Designing a Minibinder for Holo-ACP Synthase

The chemical problem at this site is how to cover oily and aromatic side chains while accommodating the charges, polar groups and loop backbone beside them. The target is holo-ACP synthase from an unclassified Symploca, and the binder is a 71-residue helical protein. Structures and outcomes alike are computed, with nothing measured in a lab.

Target sequence: MPISRALPNQILIGYDIQSIKELQSKSALLSSPNFFSEYERNYCLKKKEPTASFAGILCVKEAFIKAISGISGIPYFTFSDFEVRHSYNGRPKVLLKGHISQWCEARAIDIDVSISHSGGFAAATVLLYIKGNVCEKGKLCEE

Starting binder: MSELEELRRKAREMVEESRSRIKSEEDLEEIKAEIQEFLMRQSIALSDAFIVMDEIVEELDRIYEEVRRRR

Backbone model:
């Protein structure tokens, strides 16, 4: 029998699509240390089509904002604090830093992401998995 | 006035309204979060919102530096 006494977990979804052409006209954005971390920029600049890679990462960040849009009390962060990395097999993942990392940990938020490119566009989905009523020790709370 | 310029104007108004609150790093972070939340709720491209946010953060940091220097 499943463990049915836990309060339901919450899933929040964000989605974004970005024109690669539109991003090409925004060179100041692509060089902004508050938008793209040094790691992200170095990763993108080594790619065959750097702007397409930037667009994918931007889509993840925009999708994340959409996924959390209904949640209050979001701390100040820069998008370099929401760093998109790629594993050995090319799968994207998010590394959080600073206050936004602490905020997500306090809310027991796990993040999964997916990126796709097609037809001059990049798209991304962000899924936030939030455990219901989780306390500091992982126990369910009645709050 | 363009939508982006109007957004810049409103964000700068929020800075001026908050200027007297800037006494510590905690105050500064709170004000940054408030302005960021405002910008994130606008129906504009996120890249444009964060361009404005970068400008605002630079201004807020300058104000806080002045407060620190006078002490």
């Amino acid at each position: 029998m499943p463990i049915s006494r836990a309060l339901p977990n919450q899933i929040l979804i964000g989605y974004d699509i970005q024109s690669i052409k539109e991003l090409q006209s925004k060179s100041a954005l692509l060089s902004s240390p508050n938008f793209f971390s040094e790691y992200e920029r170095n990763y993108c600049l080594k790619k065959k089509e750097p702007t397409a890679s930037f667009a994918g990462i931007l889509c993840v960040k925009e999708a994340f904002i959409k996924a959390i849009s209904g949640i209050s009390g979001i701390p100040y962060f820069t998008f370099s604090d929401f760093e998109v990395r790629h594993s050995y097999n090319g799968r994207p993942k998010v590394l959080l830093k600073g206050h936004i990392s602490q905020w997500c940990e306090a809310r027991a938020i796990d993040i999964d992401v997916s990126i796709s490119h097609s037809g001059g566009f990049a798209a991304a989905t962000v899924l936030l998995y939030i455990k219901g009523n989780v306390c500091e020790k992982g126990k369910l709370c009645e709050e | 006035m363009s939508e982006l310029e109007e957004l810049r104007r409103k964000a700068r108004e929020m800075v001026e309204e908050s200027r007297s609150r800037i006494k510590s790093e905690e105050d500064l972070e709170e004000i940054k979060a408030e302005i960021q939340e405002f910008l994130m709720r606008q129906s504009i491209a996120l890249s444009d919102a964060f361009i404005v946010m970068d400008e605002i953060v630079e201004e807020l940091d300058r104000i806080y530096e002045e407060v620190r220097r006078r002490r």

Binder helices 2 and 3 form the interface. Each variant is compared with the parent sequence, the best design so far. Mutations are always in the binder, and residues belong to the binder unless marked as the target's.

1. Problem: What does F50H do in helix 3? Solution: It is predicted to boost binding. F50 packs against target F35 and F79, whereas H50 meets target L29, N34 and F35 and hydrogen-bonds to target S32. L46 also gains contacts, including a backbone hydrogen bond to target E62. A ring with polar nitrogens probably suits this partly polar patch. F50H enters the parent sequence.

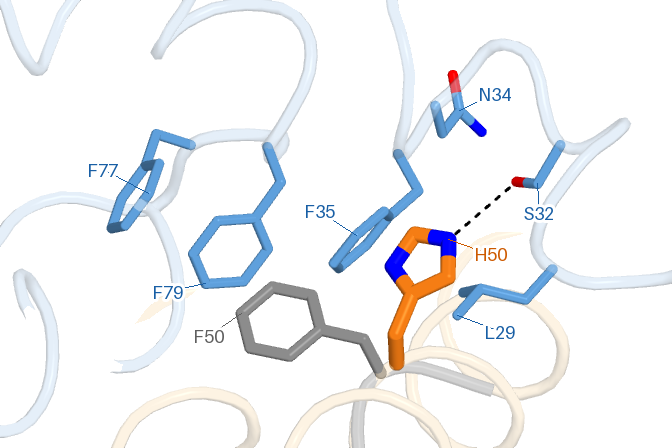
F50H beside target S32, N34 and F35, with the old side chain gray, the new one orange and target residues blue. Dashes in these pictures mark polar contacts in a single prediction; the text counts only contacts that most of the models share.

2. Problem: How does Q36E, in helix 2, fare? Solution: Predicted binding diminishes sharply. Q36 lies against target Y76 and F77 and hydrogen-bonds to the latter's backbone. The variant has no reliable modelled placement, so its contacts are unknown. Glutamate may fail to replace the amide because it is charged and cannot donate a hydrogen bond.

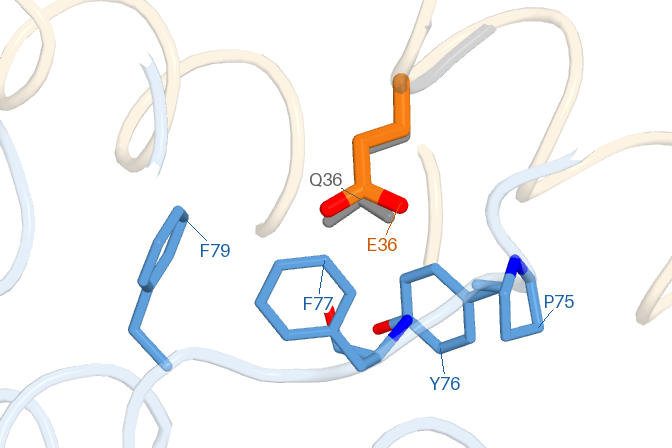
Q36E, laid onto the parent's pose, near target P75, Y76 and F77.

3. Problem: What follows from A33K/L46Y/H50E? Solution: The combination is predicted to diminish binding greatly. Position 33 trades target P75 and Y76 for target G73 and I74. Y46 loses target F35 and K61, and E50 lacks the hydrogen bond to target S32. A carboxylate against target F35 and F79 could be costly, but no mutation can be singled out.

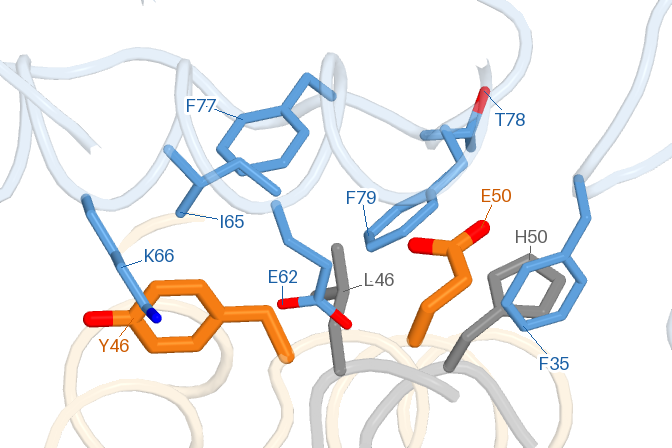
L46Y and H50E with target F35, E62, I65 and F79.

4. Problem: How does D27E/A45S/H50F compare? Solution: It is predicted to diminish binding. Neither E27 in helix 2 nor S45 in the following loop touches the target steadily. F50 reaches target I65, F77 and F79, but the bond to target S32 disappears, as do the contacts L46 gained in variant 1. That reversal makes H50F the likeliest cause.

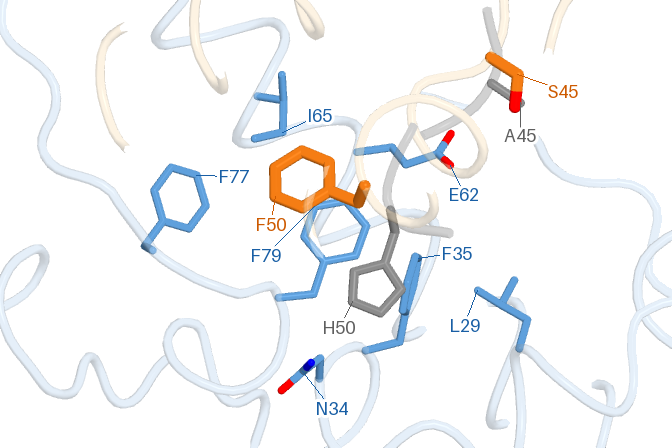
H50F and A45S with target F35, E62, F77 and F79.

5. Problem: What happens to helix 2 with E29S/A33S/Q36L? Solution: Modelled binding is much diminished. S29 only grazes the target, and S33 keeps alanine's partners. L36 still rests on target Y76 and F77, but its hydrocarbon side chain cannot hydrogen-bond to their backbone. That loss is a plausible cause, though the mutations are not separated.

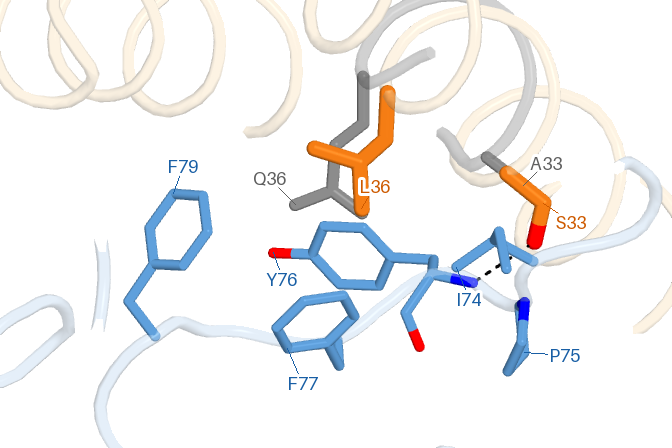
Q36L and A33S beside target P75, Y76 and F77.

6. Problem: What is the effect of A33V/L46F/D54N? Solution: Together they diminish predicted binding. V33 keeps target P75 and Y76, and N54 settles against target N34. F46 gains target F77 but leaves target F35 and K61, while S47 and H50 lose their hydrogen bonds to target K26 and S32, respectively. The larger ring may unsettle helix 3.

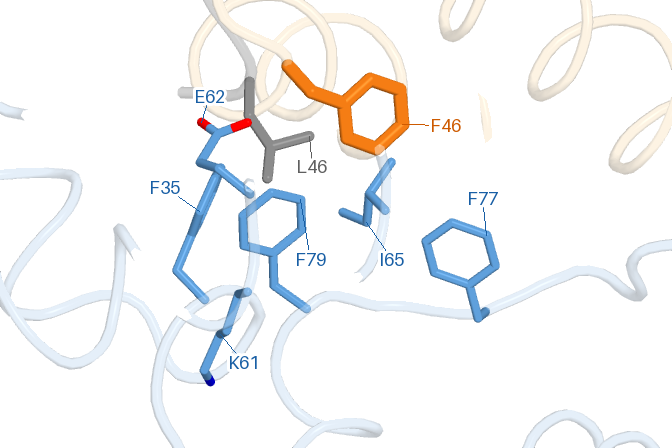
L46F among target F35, E62, I65, F77 and F79.

7. Problem: What does Q36M do by itself? Solution: A large drop in binding is predicted. Methionine resembles glutamine in length and keeps the packing on target Y76 and F77, but loses the hydrogen bond to the target backbone. Taken with glutamate and leucine, this suggests that the position needs the neutral amide as well as the shape.

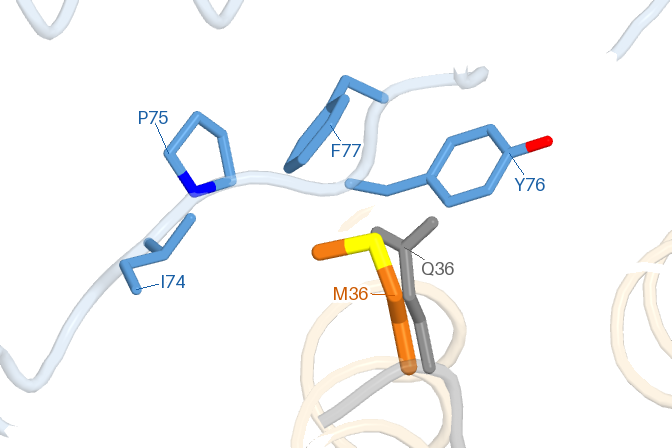
Q36M next to target P75, Y76 and F77.

8. Problem: Where does E29D/S47A/D54R lead? Solution: It is predicted to diminish binding substantially. D29 stays at the margin. A47 keeps target L29 but lacks the hydroxyl that bonded to target K26. R54 reverses a charge and presses on target N34, which aspartate only brushed. Either helix 3 mutation could contribute.

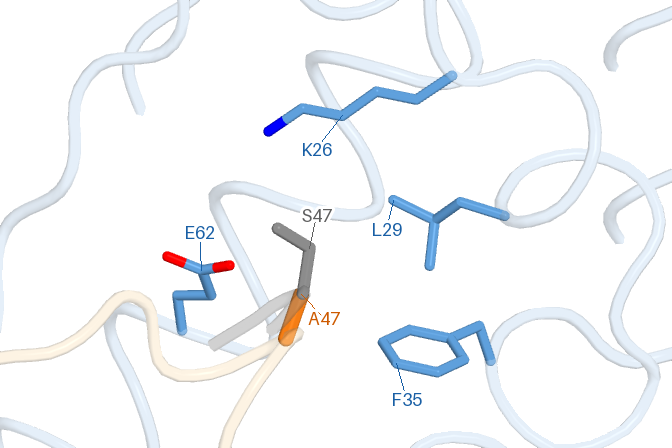
S47A with target K26, L29 and F35.

9. Problem: How does F38Y/H50F/V57A perform? Solution: Expected binding diminishes. Position 38 in helix 2 has no stable target contact in either form, and A57 in helix 3 still touches target Y76. F50 again forfeits the bond to target S32, and L46 loses its earlier gains. This fits a preference for histidine, although the other mutations may contribute.

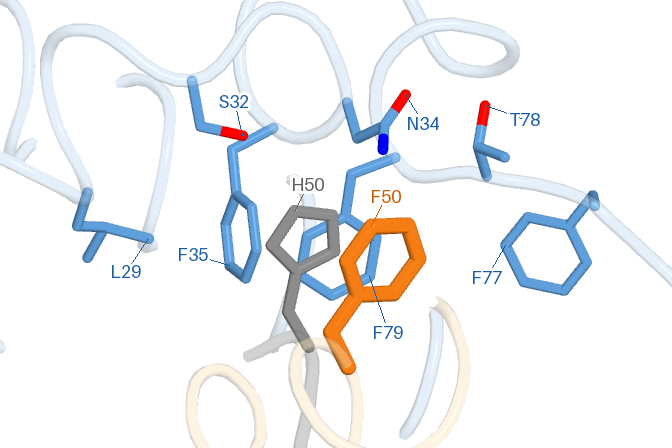
H50F near target S32, F35 and F79.

10. Problem: What does A45G do in the loop between helices 2 and 3? Solution: Predicted binding is essentially unchanged. Alanine and glycine both just skim target E62, so the methyl group seems to contribute little. The parent sequence keeps A45.

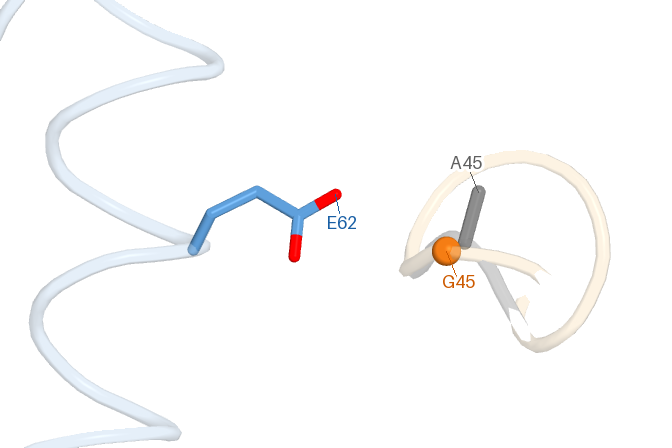
A45G beside target E62.

11. Problem: What comes of A33Y in helix 2? Solution: It is predicted to diminish binding severely. A33 sits against target P75 and Y76, while the tyrosine variant yields no dependable arrangement of the complex. The ring may be too large for a spot so close to the target loop.

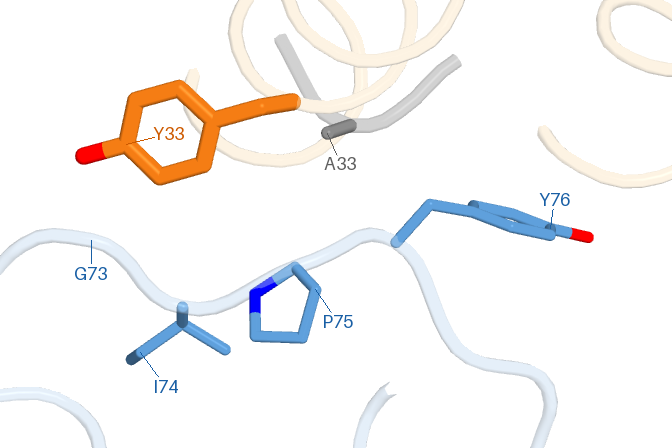
A33Y near target I74, P75 and Y76.

12. Problem: How does D54I, in helix 3, turn out? Solution: Computed binding diminishes steeply. Aspartate lightly touches target S32 and N34. Isoleucine packs against target N34 and F35, but L46 loses target F35, K61 and F79. A branched, oily side chain may suit this polar edge poorly and disturb the rest of the helix.

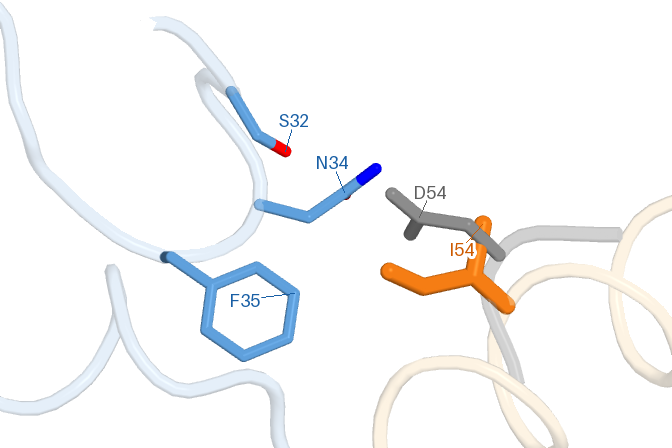
D54I with target S32, N34 and F35.

13. Problem: What does A33Q/L46E/S47P do? Solution: The model predicts greatly diminished binding. The binder shifts, Q33 leaves target Y76, and H50 loses its bond to target S32. E46 gives up all of leucine's steady contacts, perhaps repelled by target E62. P47 cannot hydrogen-bond to target K26 as serine did, and R41 approaches the like-charged target K137. The blame cannot be apportioned.

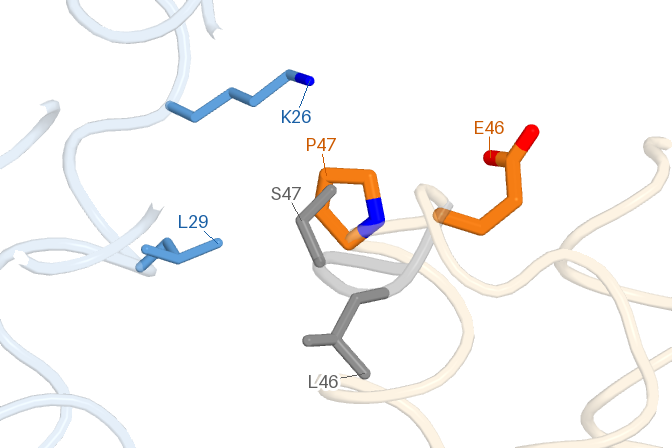
L46E and S47P near target K26 and L29, with the old binder laid onto the new pose.

14. Problem: What results from E26A/S47V/Y64W? Solution: The set is predicted to boost binding greatly. Positions 26 and 64 have no steady target contact before or after. V47 gives up serine's bond to target K26 and nestles among target L29, F35, L58 and F79. The binder shifts, bringing H50 onto target F77 and F79 and letting Q36 bond to the backbone of target P75, although A33, M40 and L46 each lose some packing. Filling the hydrophobic pocket probably drives the gain, but S47V is not tested alone. All three mutations join the parent sequence.

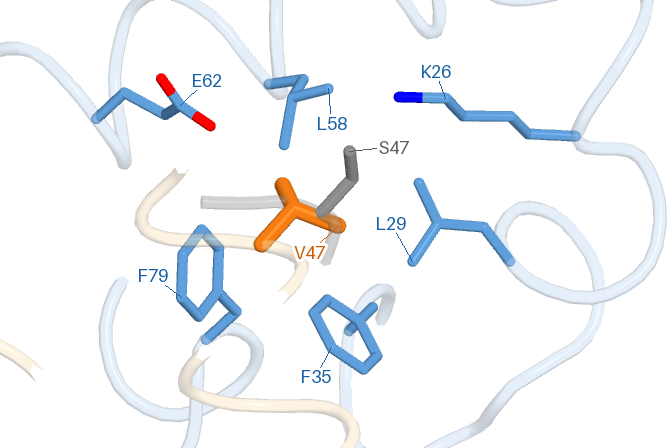
S47V among target L29, F35, L58 and F79.

15. Problem: How does E5D/E29Q/F38Y fare? Solution: Binding is predicted to diminish markedly. D5 in helix 1 and Y38 make no steady target contact, while Q29 now leans on target H99. Q36 loses its bond to target P75, V47 loses target F79, and H50 loses target F77. These contacts do not reveal which mutation is responsible.

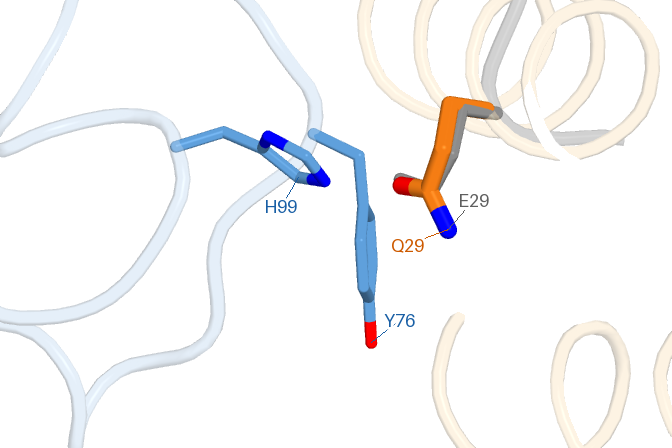
E29Q with target Y76 and H99.

16. Problem: What does F38Y do alone? Solution: It greatly diminishes predicted binding. Neither ring holds a steady target contact, yet V47 again loses target F79, while E37 meets target K137 and L46 meets target E62. The contacts do not fully explain the drop, and the added hydroxyl may disturb the binder's own packing. F38Y could therefore account for the result of variant 15.

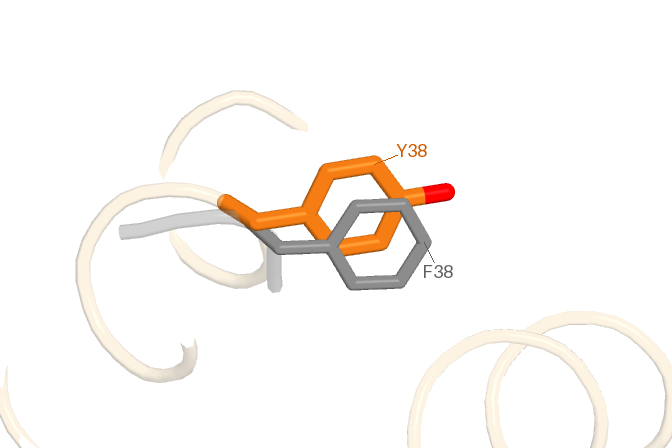
F38Y, with no target residue close enough to be drawn.

The best design overall is variant 14, which carries E26A/S47V/F50H/Y64W and is predicted to bind far better than the starting binder.

Final binder: MSELEELRRKAREMVEESRSRIKSEADLEEIKAEIQEFLMRQSIALVDAHIVMDEIVEELDRIWEEVRRRR

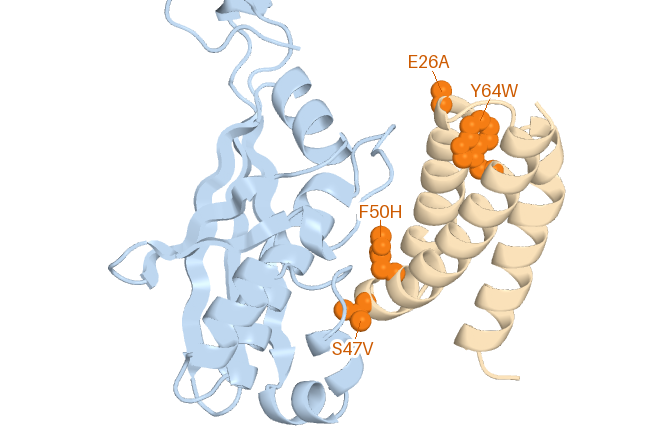
The final complex, with the target pale blue, the binder pale orange and side chains that differ from the start as orange spheres.

On helix 2, the predictions favor glutamine at 36, whose amide bonds to the backbone of target P75 and F77, and a small alanine at 33 against target P75. K32, M53 and V57 cover target Y76, and M40 meets target F77.

On helix 3, they favor leucine at 46 against target I65 and, with the caveat that it arrives in company, valine at 47 in the pocket of target L29, F35, L58 and F79. Histidine is preferred to phenylalanine at 50, where it ends up against the target's aromatic rings, and aspartate at 54 hydrogen-bonds to target N34.

The predictions argue against replacing Q36 with an acidic or oily residue, putting a large ring at 33 or isoleucine at 54, and adding a hydroxyl to F38, even though that residue makes no steady contact with the target.